# Designing a minibinder against MraZ

The target is the transcriptional regulator MraZ from Bdellovibrionales.

Target sequence: MFRGRFQQKSDSKGRVSLPPAYRQSFSEGQTSLVITNSQYQGKRCLDVYTLDQWEKLERRVAKMPALKTEVQAFQRFYLSGGQVINIDGNSRFLIPAALRKYADLGDELVLVGMGHKFEVWPQGVWDLLCDDLAGDFESILSSVAALEHGED

Starting binder: SSKLRMTREEAIEALREMKEAAENGDPEKVLRVMDMMKANGISNALFLQYSFGALAEALMKADQ

Computed backbone of the complex, before any changes:
């Protein structure tokens, strides 16, 4: 289980130190993560799973109705975006350049433990979300309205 | 509202239902909400990405 919130810096190549607390989520001998694109309230982030948790997600999706358009969309855009990476000998992982661009990551990041996954956020975006979450559910509604009108 | 098929208030309630289903580990209900939103004209890429997080959460929390 990924627990806790950690401010981290990436290096010039996009490597980020894994918080020691997150190592407890790995099976013995496993060093692999899977990173995919994600979004919350119209803001882009990354979702990160251990390989074991990602494979569990894949197995559970495989039991869903394969012809349902929503299941196919999840497979096509969420699962297919997953990239397997390994934690190196210095307990760091490389965020692929395409995913750094997707989430507009700078060098200041927040890793947010969510249980079965953790999220990677640009620090500034995370700070804005925390301020908005002190408000109300209306910010979520505004994101839905923008989605409905922004399809262009 | 801008809807021919769904009001703003109906969209709010659907999002609450999706979030609740995700928290309760009910992926089939998440899919039903996604399907209902699509049937009512909400199927753009940003909505789909928003809903993918909910589906993943529900799948990981689902119990037997």
């Amino acid at each position: 289980m990924f627990r806790g919130r950690f401010q981290q810096k990436s290096d010039s190549k996009g490597r980020v130190s894994l918080p020691p607390a997150y190592r407890q989520s790995f099976s013995e001998g496993q060093t692999s993560l899977v990173i995919t694109n994600s979004q919350y309230q119209g803001k882009r982030c990354l979702d990160v799973y251990t390989l074991d948790q990602w494979e569990k997600l894949e197995r559970r999706v495989a039991k869903m109705p394969a012809l349902k358009t929503e299941v196919q969309a999840f497979q096509r855009f969420y699962l297919s975006g997953g990239q397997v990476i390994n934690i190196d000998g210095n307990s760091r992982f490389l965020i692929p350049a395409a995913l750094r661009k997707y989430a507009d990551l700078g060098d200041e990041l927040v890793l947010v433990g969510m249980g079965h996954k953790f999220e990677v956020w640009p620090q500034g975006v995370w700070d804005l979300l925390c301020d908005d979450l002190a408000g109300d559910f209306e910010s979520i509604l505004s994101s839905v309205a923008a989605l409905e009108h922004g399809e262009d | 509202s801008s809807k021919l098929r769904m009001t703003r208030e109906e969209a709010i309630e659907a999002l609450r239902e999706m979030k609740e289903a995700a928290e309760n580990g009910d992926p089939e209900k998440v899919l039903r909400v996604m399907d209902m939103m699509k049937a009512n004209g909400i199927s753009n890429a940003l909505f789909l990405q928003y809903s993918f997080g909910a589906l993943a959460e529900a799948l990981m929390k689902a119990d037997q």

All structures here are modeled, so every effect on binding is a prediction, not a measurement.

## Round 1: Phe52Ile and Gly53Arg

Quick check on these binder swaps: predicted gain, loss, or wash?

Result: Gain, and this becomes the working design. In helix 3, Ile52 keeps the target's Phe74 and Tyr78 but gives up Ala73 and Phe77. Where glycine made no steady contact, Arg53 reaches the target's Gln39 backbone and Tyr40 and salt-bridges Glu119, plausibly outweighing the lost packing.

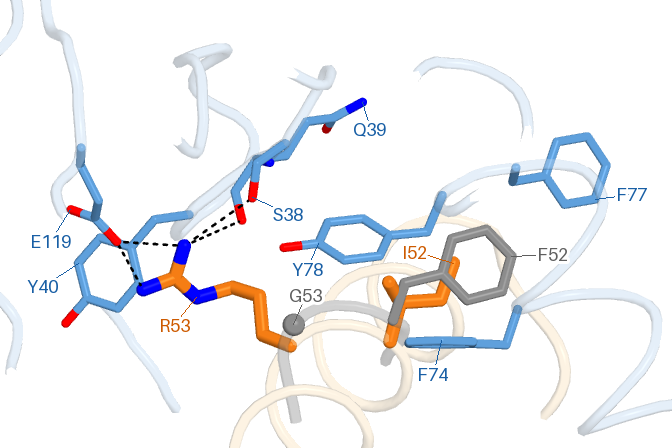
Phe52Ile and Gly53Arg near target Phe74, Tyr78 and Glu119, with old side chains gray, new ones orange and target residues blue. Dashes in these pictures mark polar contacts in a single prediction; the text follows the consensus of the predictions, so the two can differ.

## Round 2: Ser1Val and Leu31Phe

Are these swaps likely to hurt the interaction?

Result: Yes, severely, and both are dropped. No reliable pose emerges. Ser1 has no steady contact, whereas Leu31 in helix 2 rests against the target's Met64, Lys68 and Val71, where a rigid ring may fit poorly.

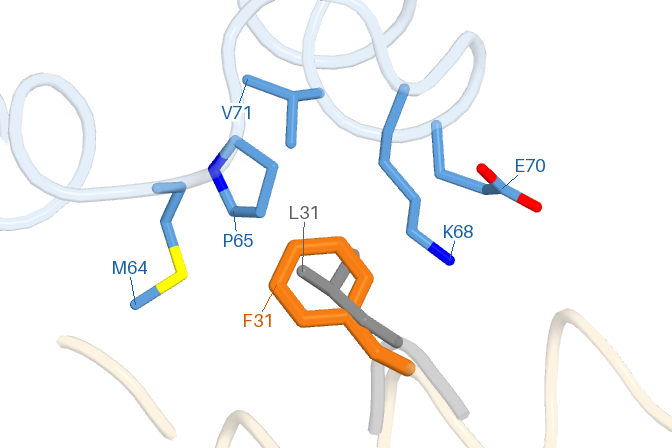
Leu31Phe near target Met64, Lys68 and Val71.

## Round 3: Leu55Phe and Leu59Val

Would this variant be preferred over the working design?

Result: No, the working design is predicted to bind better and stays. Phe55 keeps leucine's target partners, Met64 and Phe74. The shorter Val59 gains the target's Val61 but loses both Met64 and Phe74, perhaps leaving that hydrophobic patch underfilled.

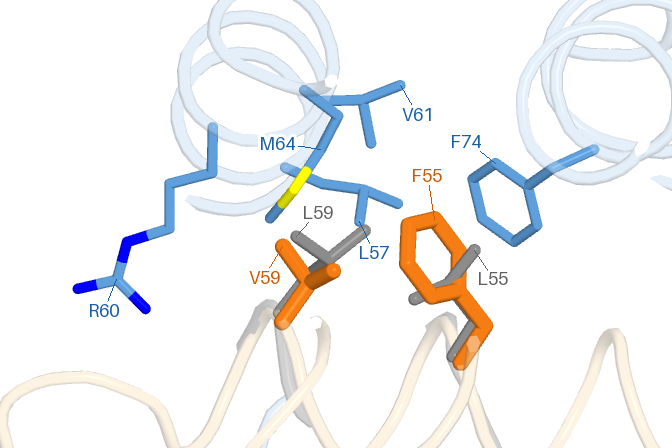
Leu55Phe and Leu59Val near target Leu57, Met64 and Phe74.

## Round 4: Leu55Asp and Leu59Tyr

Predicted gain, loss, or wash for this pair?

Result: A large loss, so neither is kept. The model cannot place the binder with confidence. Both leucines cover the target's Met64 and Phe74, and burying a charge or a bulky polar ring there is probably costly.

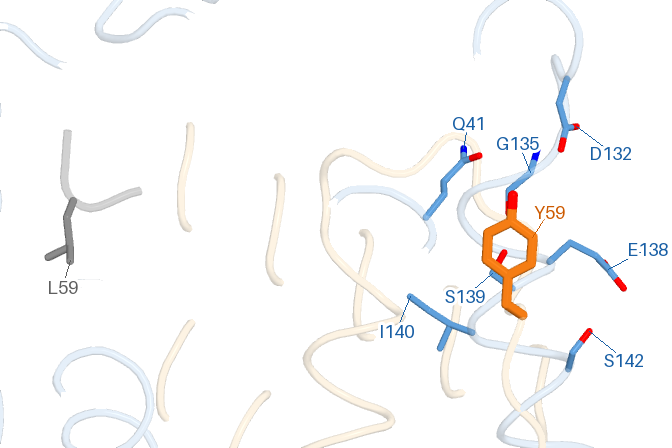
Leu59Tyr, with the variant laid onto the earlier design's pose, and target residues including Gln41, Ser139 and Ile140.

## Round 5: Ser1Ala and Pro27Asp

Should we expect these swaps to weaken binding?

Result: Yes, greatly, and the working design stands. The pose becomes uncertain. Pro27 only grazes the target's Met64 and Ser1 has no steady partner, so the contacts do not explain the loss.

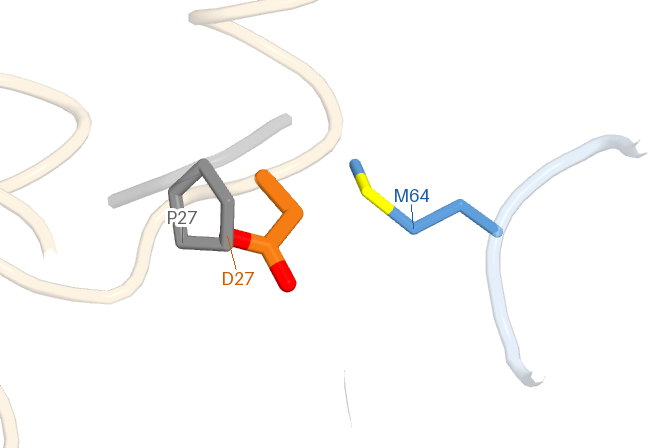
Pro27Asp near target Met64, with the variant laid onto the earlier design's pose.

## Round 6: Leu4Phe and Leu59Gln

Would this variant engage the target better than the working design?

Result: No, it is predicted to be far worse and is discarded. Again there is no dependable pose. Loop residue Leu4 lies against the target's Leu147 and Glu148, and Leu59 against Leu57, Arg60, Met64 and Phe74. Polar glutamine may suit that largely greasy site poorly, though either swap could be responsible.

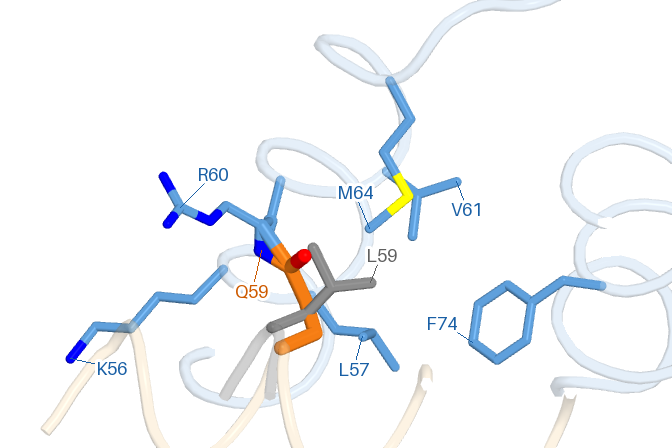
Leu59Gln near target Leu57, Arg60, Met64 and Phe74.

## Round 7: Asn44Ser and Lys61Asn

Quick check: does the model give a gain, loss, or wash?

Result: Gain, and both carry forward. Ser44, in a loop, loses faint contacts with the target's Ser143 and Leu147, while binder Leu46 picks up target Ile140. Asn61, like lysine, only brushes the target's Arg60 and His116. Removing a positive charge there may help, but the contacts explain little.

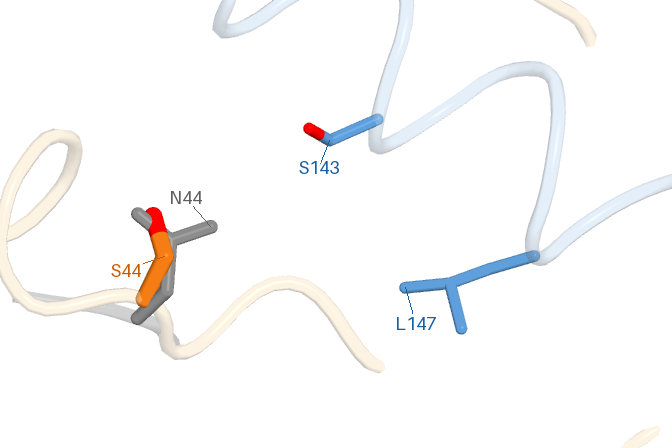
Asn44Ser near target Ser143 and Leu147.

## Round 8: Met60Leu and Asn61Glu

Is this pair likely to hurt the interaction?

Result: Yes, it likely does, and it is set aside. Glu61 hydrogen-bonds to the target's His116. Leu60 gains target Lys56 but loses Gln53 and the backbone hydrogen bonds to Arg60 and His116. Unbranched, flexible methionine may fit this site better.

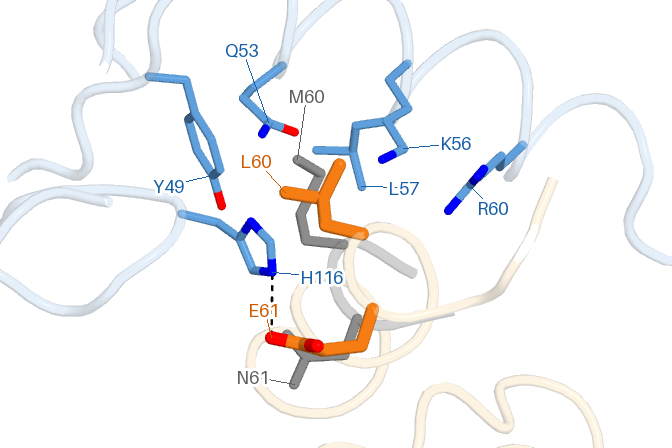
Met60Leu and Asn61Glu near target Gln53, Arg60 and His116.

## Round 9: Met34Trp

Would Met34Trp be preferred over the working design?

Result: Yes, it is predicted to bind better and is adopted. From helix 2, methionine touches only the target's Glu70, while the broad tryptophan ring also covers Ala73. Binder Lys38 gains a salt bridge with target Glu70, and binder Arg16 meets target Phe137, so the benefit may be partly indirect.

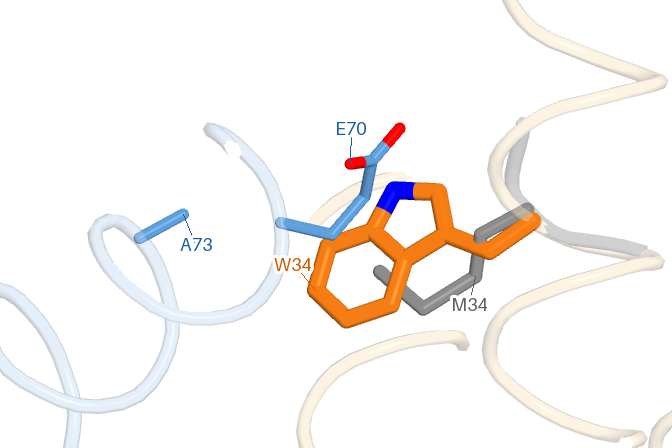
Met34Trp near target Glu70 and Ala73.

## Round 10: Met60Asp

Met60Asp: predicted gain, loss, or wash?

Result: A large loss, so methionine stays. Aspartate hydrogen-bonds to the target's His116 but gives up Tyr49, Gln53, Leu57 and the backbone bond to Arg60. A short, charged side chain apparently cannot replace methionine's packing.

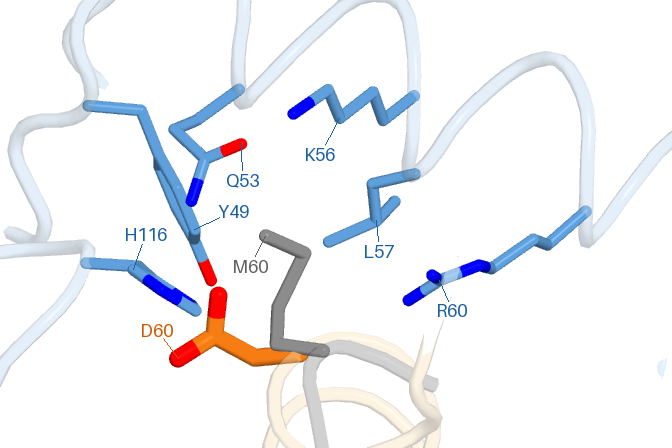
Met60Asp near target Tyr49, Gln53, Leu57 and His116.

## Round 11: Met60His and Gln64Glu

Are these swaps expected to harm binding?

Result: Yes, badly, and neither is retained. His60 hydrogen-bonds to the target's Tyr49, and the previously idle position 64 gains a backbone bond to target Arg60. Yet position 60 loses target Gln53, Leu57 and both its backbone bonds, again suggesting that new polar contacts cannot make up for methionine's fit.

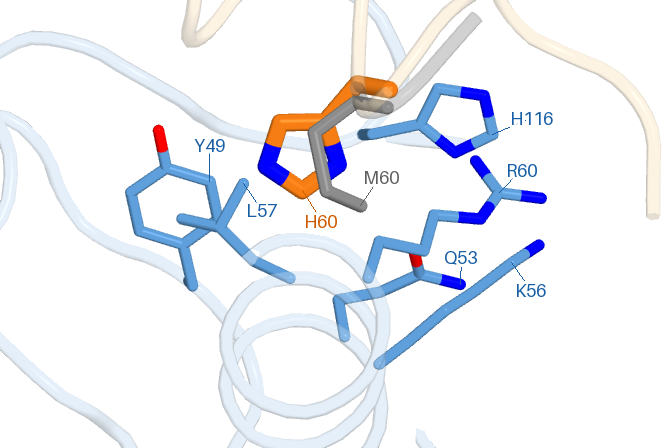
Met60His near target Tyr49, Gln53, Leu57 and His116.

## Round 12: Trp34Asn and Leu48Arg

Would this variant be favored for engaging the target?

Result: No, the working design is predicted to bind better and remains. Asn34 keeps the target's Glu70 but loses Ala73. In helix 3, Arg48 reaches target Ala73 while keeping leucine's contact with Phe77. Both swaps trade hydrophobic surface for polar groups, a plausible cost.

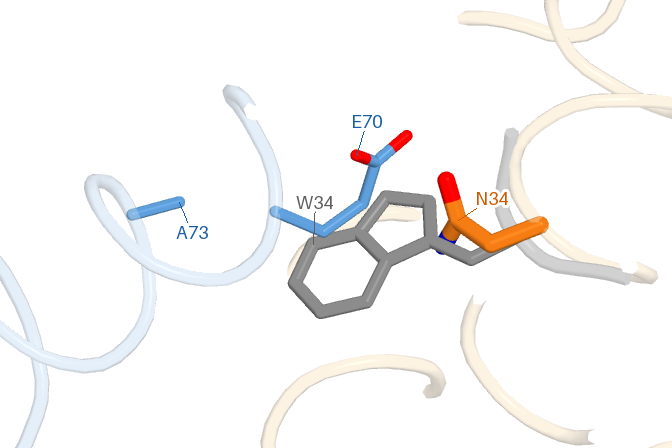
Trp34Asn near target Glu70 and Ala73.

## Round 13: Leu31Tyr and Asp35Asn

Is the computed outcome here a gain, loss, or wash?

Result: Loss, and both are dropped. Asn35 replaces a like-charge approach to the target's Glu70 with a hydrogen bond, which looks favorable. Tyr31, however, leaves target Val71 for Pro65 and Lys68. As in round 2, a ring may be a poor fit here.

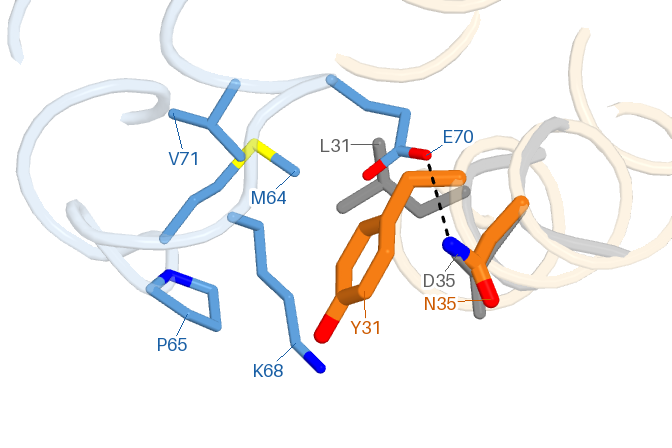
Leu31Tyr and Asp35Asn near target Lys68, Glu70 and Val71.

## Round 14: Leu46Val and Leu55Phe

Is this pair likely to weaken the interaction?

Result: No, it should help, and both are kept. In helix 3, Val46 holds the target's Ile140 and adds Ser143, and binder Ser44 and Phe47 join the same patch. Phe55 still covers target Met64 and Phe74. Its presence in this gain suggests that Leu59Val caused the loss in round 3.

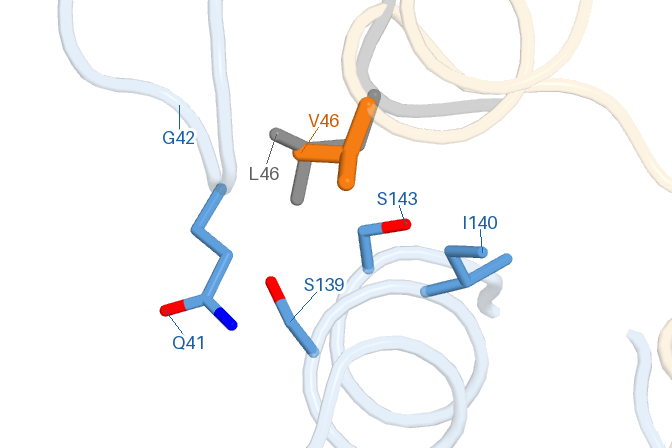
Leu46Val near target Ile140 and Ser143.

## Round 15: Asp35Ala and Ala54Leu

Would this variant be preferred over the working design?

Result: Yes, it is predicted to bind better and takes over. Ala35 gives up a salt bridge with the target's Lys68 but removes a negative charge beside Glu70, possibly a worthwhile trade. Position 54 has no steady target contact before or after, so any contribution is probably indirect.

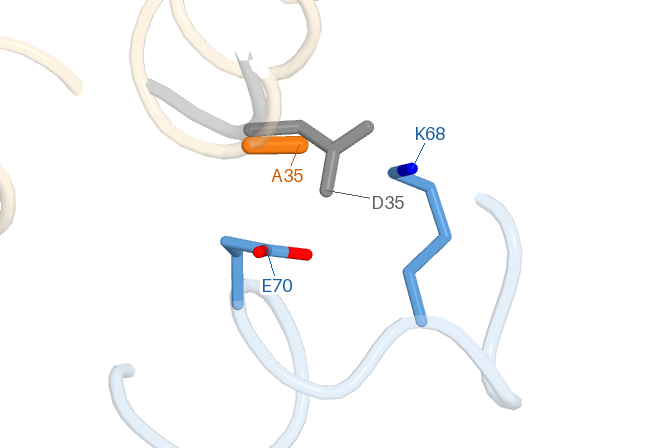
Asp35Ala near target Lys68 and Glu70.

## Round 16: Ala45Glu and Gln64Asp

Quick check on this pair: predicted gain, loss, or wash?

Result: Gain, and both are kept. Glu45 in helix 3 hydrogen-bonds to the target's Gln39, where alanine had no steady contact. At the binder's C-terminus, Asp64 turns a glancing contact with target Arg60 into a salt bridge. Either or both could account for the gain.

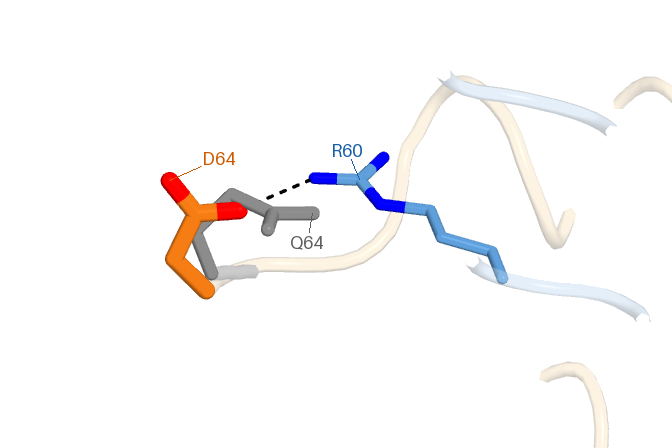
Gln64Asp near target Arg60.

## What MraZ wants from a binder

The round 16 design is the best overall, with a confidently modeled interface and far better predicted binding than the start.

Final binder: SSKLRMTREEAIEALREMKEAAENGDPEKVLRVWAMMKANGISSEVFLQYSIRLFAEALMNADD

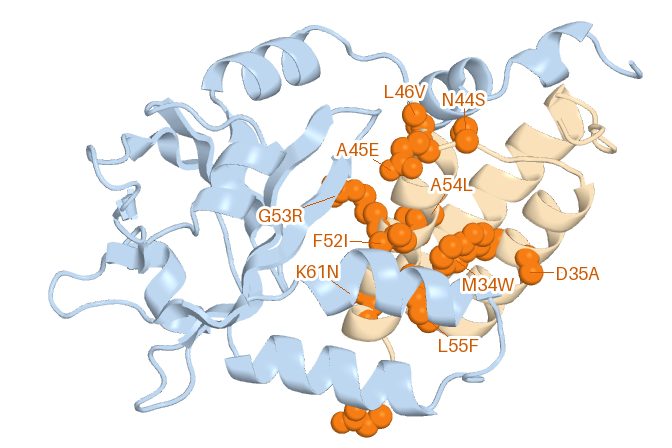
The final complex, with the target pale blue, the binder pale orange and side chains that differ from the start as orange spheres.

The predictions favor a hydrophobic core on helix 3: binder Ile52, Phe55, Ala56 and Leu59 around the target's Phe74, with flexible Met60 against target Gln53, Leu57 and His116. On helix 2, they favor Leu31 against target Met64 and Val71, and a large Trp34 over target Glu70 and Ala73. Binder Ile12, Leu15, Val46 and Phe47 cover a further patch at target Phe137 and Ile140.

Around these patches, the favored designs pair binder Arg53 with target Glu119, Lys38 with Glu70, Glu45 with Gln39, and Asp64 with Arg60, while leaving binder position 35 small and neutral.

The predictions argue against polar residues at binder positions 55, 59 and 60, shortening Leu59, placing rings at 31, or replacing Pro27 with aspartate. Only Met34Trp and Met60Asp are tested alone, so the other preferences are less certain.